User: The target is a putative signal transducing protein from Flavobacteriaceae.

Target sequence: MEEYIRVYTGSGILINRLASLLKENDSRFIIKDEKESARLAGFGTTGDSVELHILNTDLEGAKNIIENFTKEIGK

Starting nanobody, numbered sequentially along its chain: QVQLQESGGGLVQAGGSLRLSCVASGRPVSDFINVWFRQAPGKERKFVAAIQDDDTEYAESVKGRFTISRDNAKNTVHLQMNSLKPEDTAVYYCHSFSVDDGSSYWGKGTQVTVSS

Here is the predicted structure of the unmutated complex.
Amino acid sequence: MEEYIRVYTGSGILINRLASLLKENDSRFIIKDEKESARLAGFGTTGDSVELHILNTDLEGAKNIIENFTKEIGK
Amino acid sequence: QVQLQESGGGLVQAGGSLRLSCVASGRPVSDFINVWFRQAPGKERKFVAAIQDDDTEYAESVKGRFTISRDNAKNTVHLQMNSLKPEDTAVYYCHSFSVDDGSSYWGKGTQVTVSS
């Protein structure tokens, strides 16, 4: 069945870059910032903890986008 | 209806500095995430720097040498490039995007050439 799978973890700016590319391709995704809830509760986590999850049935159609994104950011 | 126009590129010796500008028309630059990319001949386009509100992000290869900033009054995004190296030679592109409305705009690019 359909499920969202994590394909990138990073900063909010870089997450937003990937989100923009996926949105242009009509790929379905969600953004999870689990560490934001922990930070607001005073646990002191910050930085590269934002996650982007793509719907698994969209992954094949988006794999070149994700791969090119990874190359453009130097990873 | 947004147009982005880069300026400030040119030929500079290694160790020198350049300041790139990207002037936007149509909408405030503060509506967007603003990014600089660069592309060397025969290579893939690479992320250089981005700014969103008070947050900035840099490629590891430019950290400490390049600074992105915005001048909202002039609707302009800047890239200050110091301690330039021959490997910084590329066409530099200004890019603006908004996740909220899906808009995405690119400038035509400005050439930066760093000679040894």

Expert: All structures and effects described here come from computational predictions of the binding interface, not from measurements.

User: The binder's Gly102, in CDR3, grazes the target's Lys23. Does mutating glycine 102 to alanine weaken the interaction?

Expert: No, the predicted interaction tightens, and this becomes the working design. Ala102 makes no stable contact, but the binder's Val99 now rests on the target's Ser20. Alanine may help indirectly by stiffening the loop.

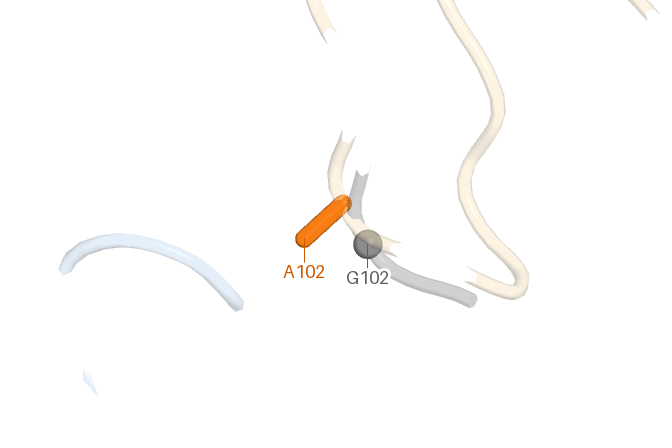
Glycine 102 to alanine, with no target residue near enough to draw; close-ups show old side chains gray, new ones orange and target residues blue. These views use one predicted model apiece and draw its polar contacts as dashes; the description keeps to bonds found in a majority of the models.

User: That Val99 lies against the target's Asn16 and Ser20, and its backbone hydrogen-bonds to Lys23. What happens if I change valine 99 to phenylalanine?

Expert: Predicted binding decreases, so valine stays. Phe99 keeps the hydrogen bond and touches the target's Ala19, Ser20, Lys23 and Phe29, but leaves Asn16. These contacts don't readily explain the decline.

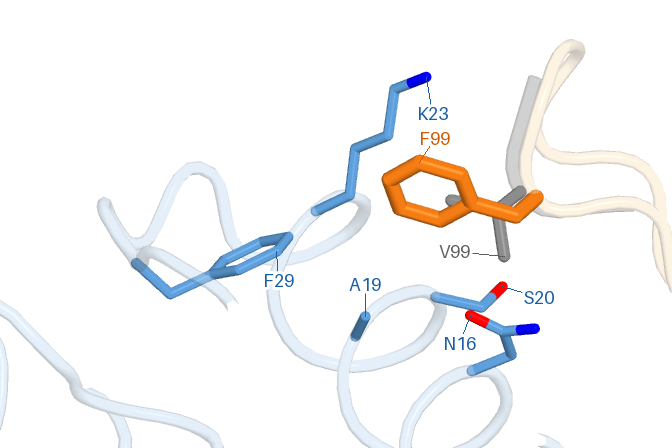
Valine 99 to phenylalanine, with target Asn16, Ala19, Ser20, Lys23 and Phe29.

User: In CDR2, Ala50 brushes the target's Ile13 and Asp55 presses against it. With alanine 50 to glycine, aspartate 55 to glutamate and valine 99 to phenylalanine together, does the binder hold on as well?

Expert: Yes, and even better in the prediction, so all three carry forward. Glu55 forms a salt bridge with the target's Lys35, Gly50 still skims Ile13, and Phe99 covers Ala19 and Ser20. The binder's Glu57 trades its hydrogen bond to the target's Ser11 for packing. Since Phe99 alone did worse, the CDR2 pair probably matters, perhaps through glutamate's longer reach, but neither is tested separately.

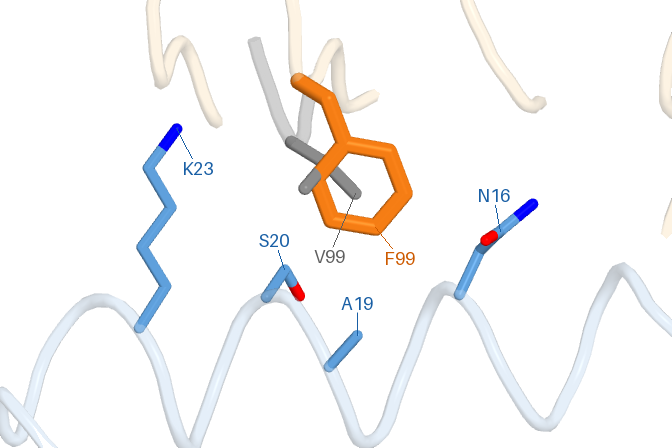
Valine 99 to phenylalanine, with target Asn16, Ala19, Ser20 and Lys23.

User: The binder's Ala102 has no lasting target contact. Is alanine 102 to arginine predicted to strengthen or weaken binding?

Expert: It is predicted to weaken it greatly, and alanine remains. No reliable binding arrangement emerges, so there are no contacts to interpret. The target's Lys23 is nearby, but that alone doesn't establish charge repulsion as the cause.

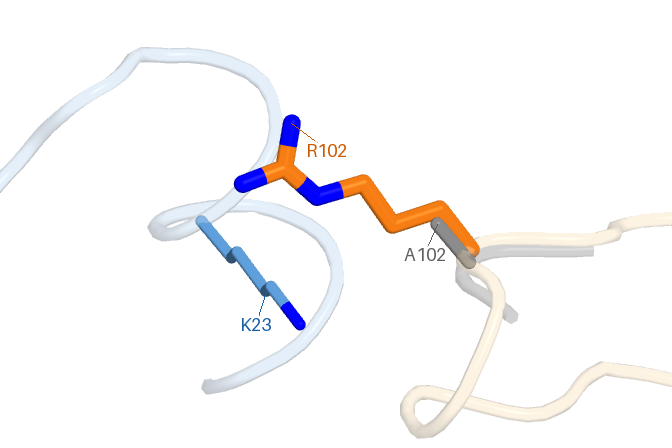
Alanine 102 to arginine, superimposed, with target Lys23.

User: The binder's Gly50 only just meets the target's Ile13. Does glycine 50 to asparagine do anything at all?

Expert: Yes, it sharply weakens predicted binding, and it is dropped. The binder docks differently, with Asn50 hydrogen-bonding to the backbone of the target's Ile73. The original arrangement may lack room for this side chain.

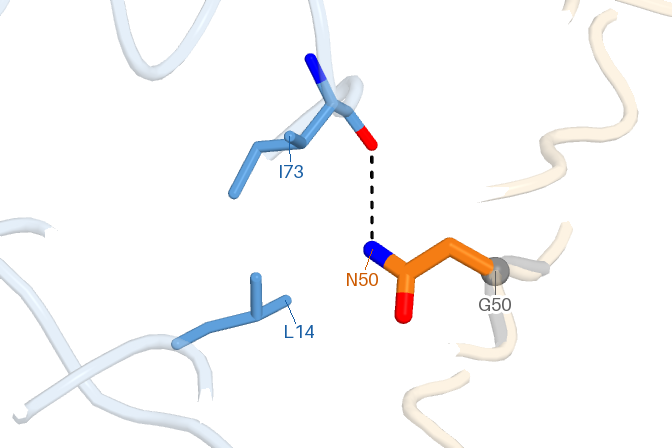
Glycine 50 to asparagine, superimposed, with target Leu14 and Ile73.

User: Thr56, also in CDR2, lightly touches the target's Ile13. Does threonine 56 to valine weaken the interaction?

Expert: No, the modelled interaction is essentially unaffected, and threonine stays. Valine makes the same faint contact, suggesting that the hydroxyl contributes little here.

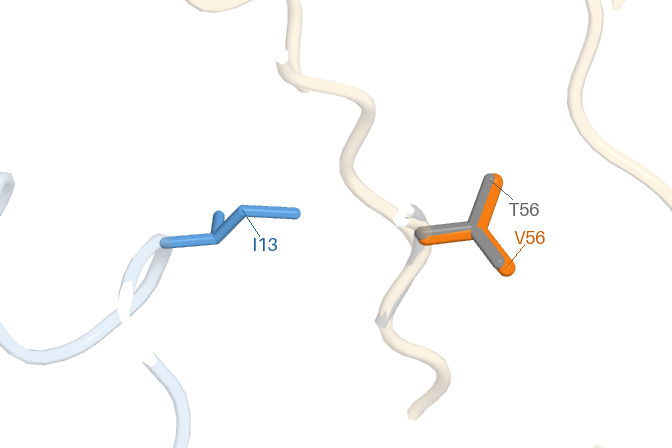
Threonine 56 to valine, with target Ile13.

User: In CDR3, Phe97 lies across the target's Asn16, Arg17 and Ser20, and Phe99 sits on Ala19 and Ser20. What happens with phenylalanine 97 to isoleucine plus phenylalanine 99 to tryptophan?

Expert: Computed binding decreases, so both phenylalanines remain. Ile97 keeps only Arg17, and Trp99 merely grazes Asn16. The binder's Phe47 gains contact with the target's Glu72, but that apparently cannot offset the thinner coverage of the helix around Ser20. Either mutation could be responsible.

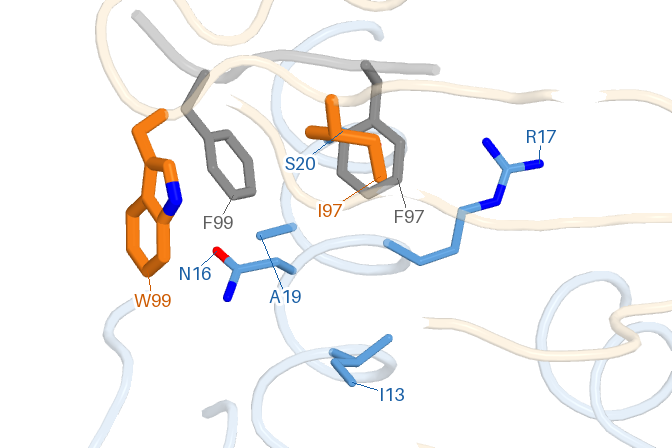
Phenylalanine 97 to isoleucine and phenylalanine 99 to tryptophan, with target Ile13, Asn16, Arg17, Ala19 and Ser20.

User: His95, in CDR3, hydrogen-bonds to the target's Arg17. Does the histidine 95 to lysine variant hold on as well as before?

Expert: No, it is predicted to hold on far less well, and histidine stays. The complex has no dependable geometry. Plausibly, replacing a mostly neutral ring with a positive chain is unfavorable beside a positive arginine.

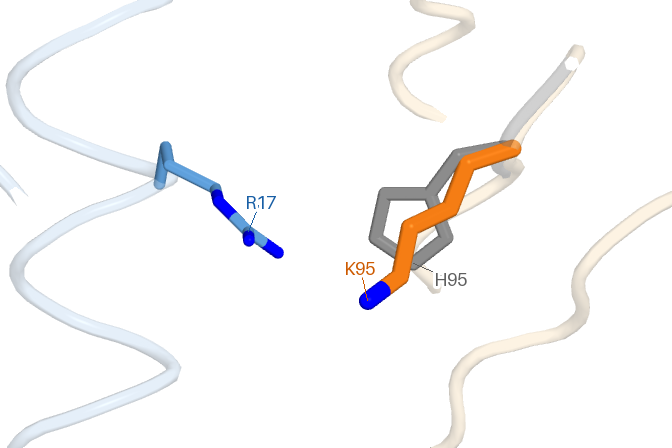
Histidine 95 to lysine, superimposed, with target Arg17.

User: The binder's Gly50 skims the target's Ile13, while Phe99 covers Ala19 and Ser20. Would glycine 50 to alanine with phenylalanine 99 to arginine strengthen or weaken binding?

Expert: The pair is predicted to weaken it severely, and neither is kept. The binder's placement becomes uncertain. Earlier designs tolerated Ala50, so suspicion falls on Arg99, which would bring positive charge near the target's Lys23, though this trial doesn't isolate it.

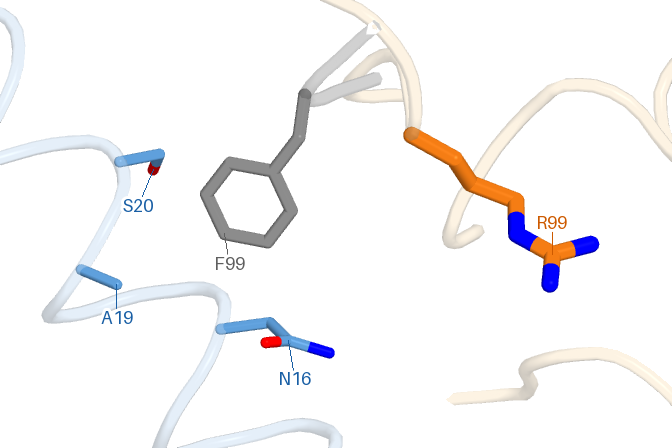
Phenylalanine 99 to arginine, superimposed, with target Asn16, Ala19 and Ser20.

User: Starting again from the binder's Gly50 and its slight contact with the target's Ile13, does glycine 50 to methionine affect binding?

Expert: Yes, it weakens predicted binding drastically, so glycine stays. No trustworthy docking arrangement appears. Both polar asparagine and nonpolar methionine fare badly here, which points to size as the likely problem.

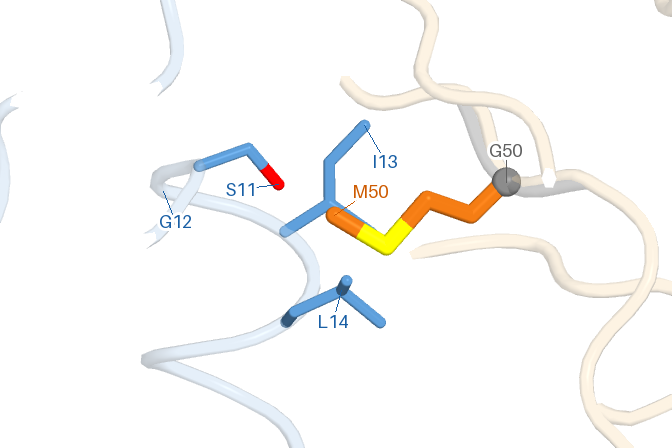
Glycine 50 to methionine, superimposed, with target Ser11, Gly12, Ile13 and Leu14.

User: Val35, in CDR1, makes no consistent target contact. Does valine 35 to isoleucine weaken the interaction?

Expert: No, the computed interaction tightens, and Ile35 joins the working design. It packs against the target's Arg17. The extra carbon probably closes a small gap beside the arginine, whose long side chain offers a nonpolar surface as well as a charge.

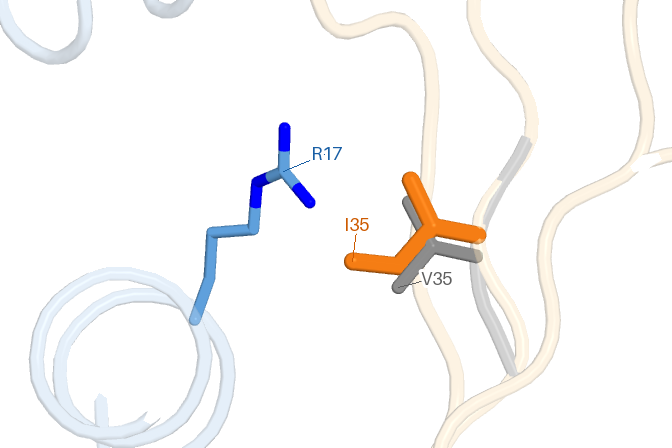
Valine 35 to isoleucine, with target Arg17.

User: The binder's Ile51 and Thr56 both brush the target's Ile13. What if I introduce isoleucine 51 to leucine and threonine 56 to serine?

Expert: Predicted binding stays put, and neither is adopted. Both still brush Ile13, although the binder's Glu57 no longer packs against it. These two positions seem peripheral enough to tolerate conservative swaps.

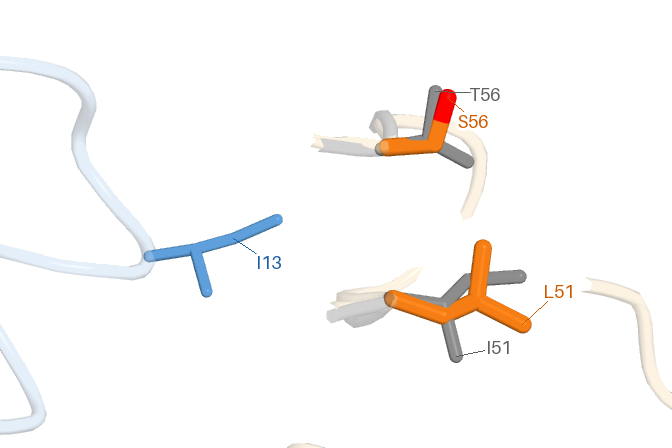
Isoleucine 51 to leucine and threonine 56 to serine, with target Ile13.

User: The binder's Ala102 still lacks a stable contact. With Ile35 in place, does the alanine 102 to arginine variant hold on as well as the working design?

Expert: Yes, about as well in the prediction, though alanine is retained. Arg102 lies against the target's Lys23 and hydrogen-bonds to its backbone, gains perhaps offset by their like charges. Only Ile35 distinguishes this from the earlier arginine variant, so that steep drop may reflect a less secure interface or uncertainty in the prediction.

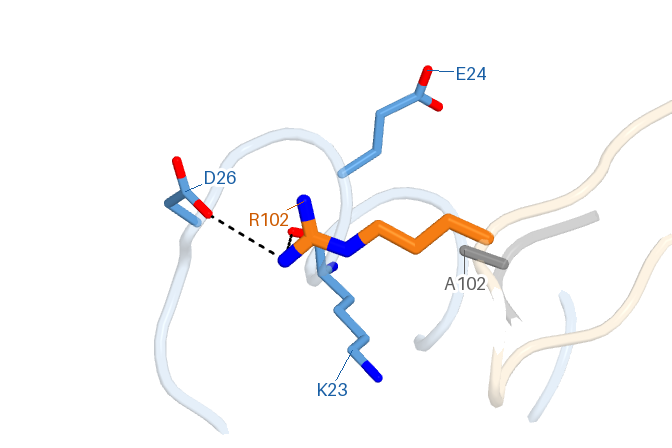
Alanine 102 to arginine, with target Lys23, Glu24 and Asp26.

User: The binder's Phe99 now touches the target's Ala19, Ser20, Lys23 and Phe29. Does phenylalanine 99 to glutamine strengthen or weaken binding?

Expert: Neither; predicted binding stays about the same, and phenylalanine remains. Gln99 packs against and hydrogen-bonds to the target's Asn16, while its backbone bonds to Lys23. These polar contacts seem to compensate for the lost ring.

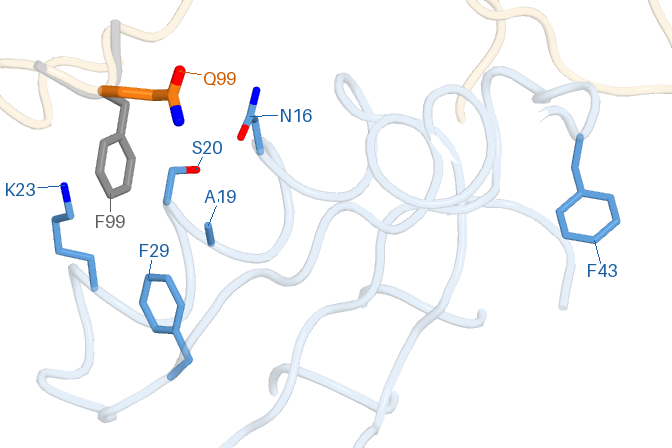
Phenylalanine 99 to glutamine, with target Asn16, Ala19, Ser20, Lys23, Phe29 and Phe43.

User: Ile33, in CDR1, rests on the target's Asn16, and the binder's His95 hydrogen-bonds to Arg17. Do isoleucine 33 to leucine and histidine 95 to tryptophan together change anything?

Expert: Yes, they strengthen predicted binding, and both enter the working design. Leu33 touches the target's Ile13 as well as Asn16, while Trp95 lies against Arg17 and Ser20. The binder's Phe97 shifts from Asn16 and Arg17 toward Glu24, its Ala102 reaches Lys23, and its Phe47 gains Ile13 as its Gln52 loses that contact. Tryptophan's broad ring may suit arginine through a cation–pi interaction, but the gain belongs to the pair.

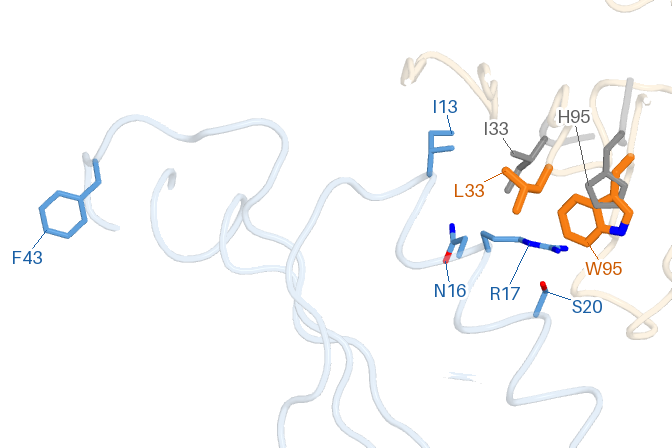
Isoleucine 33 to leucine and histidine 95 to tryptophan, with target Ile13, Asn16, Arg17, Ser20 and Phe43.

User: Ser104, in CDR3, grazes the target's Glu24. Does serine 104 to threonine weaken the interaction?

Expert: No, the predicted interaction is essentially unchanged, so serine stays. Thr104 hydrogen-bonds to Glu24, but a bond at the interface's edge may gain little over bonding to water.

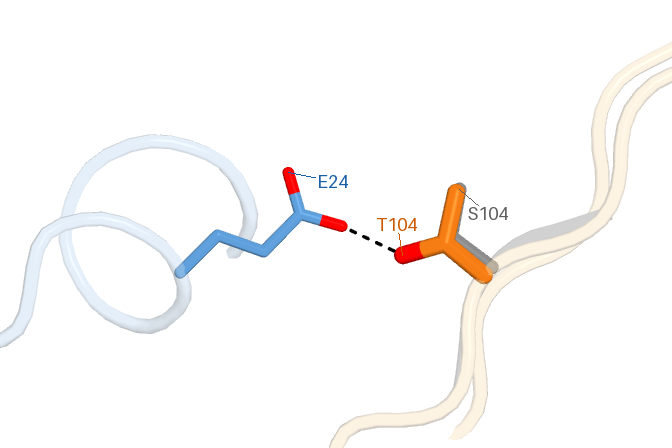
Serine 104 to threonine, with target Glu24.

User: Which design is best overall?

Expert: The one carrying Leu33, Ile35, Gly50, Glu55, Trp95, Phe99 and Ala102. It is predicted to bind far better than the starting nanobody, with a confidently modelled interface.

Final sequence: QVQLQESGGGLVQAGGSLRLSCVASGRPVSDFLNIWFRQAPGKERKFVAGIQDDETEYAESVKGRFTISRDNAKNTVHLQMNSLKPEDTAVYYCWSFSFDDASSYWGKGTQVTVSS

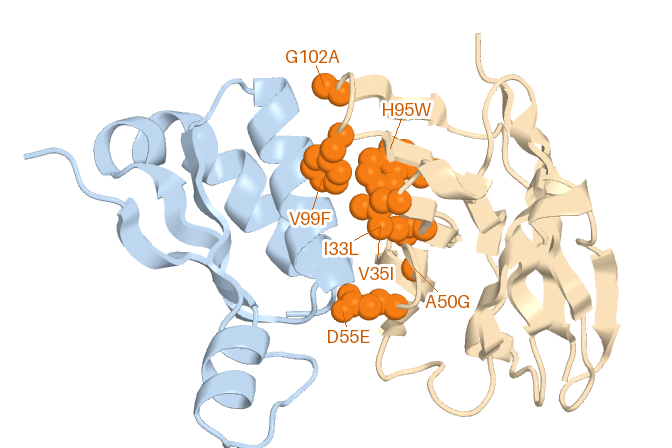
The final complex, with the target pale blue, the binder pale orange and side chains that differ from the start as orange spheres.

User: What does this target want from a binder?

Expert: The predictions favor nonpolar and aromatic coverage of the target's helix from Ile13 to Glu24. That means aliphatic side chains at binder positions 33 and 35, and rings at 37 and 95 against the target's Arg17. The binder's Phe97 and Phe99 extend the coverage around Ser20, although glutamine serves about as well at 99.

The binder's framework holds a second helix: Phe47 packs on the target's Glu72 and Ile73 and makes a backbone hydrogen bond to Glu72, while Arg45 forms a salt bridge with Glu72 and Lys46 bonds to Lys71's backbone. In CDR2, Gln52 hydrogen-bonds to the target's Asn16, Glu55 pairs with Lys35, and Glu57 covers Ser11, Ile13 and Leu14. Apart from 55, these framework and CDR2 contact positions are never varied, so their ideal side chains are unknown.

The predictions favor small residues at binder position 50, with alanine sufficient at 102, and are indifferent to the conservative swaps at 51, 56 and 104. They argue against anything larger than alanine at 50, lysine at 95 and, less certainly, arginine at 99 or replacing both CDR3 phenylalanines at once.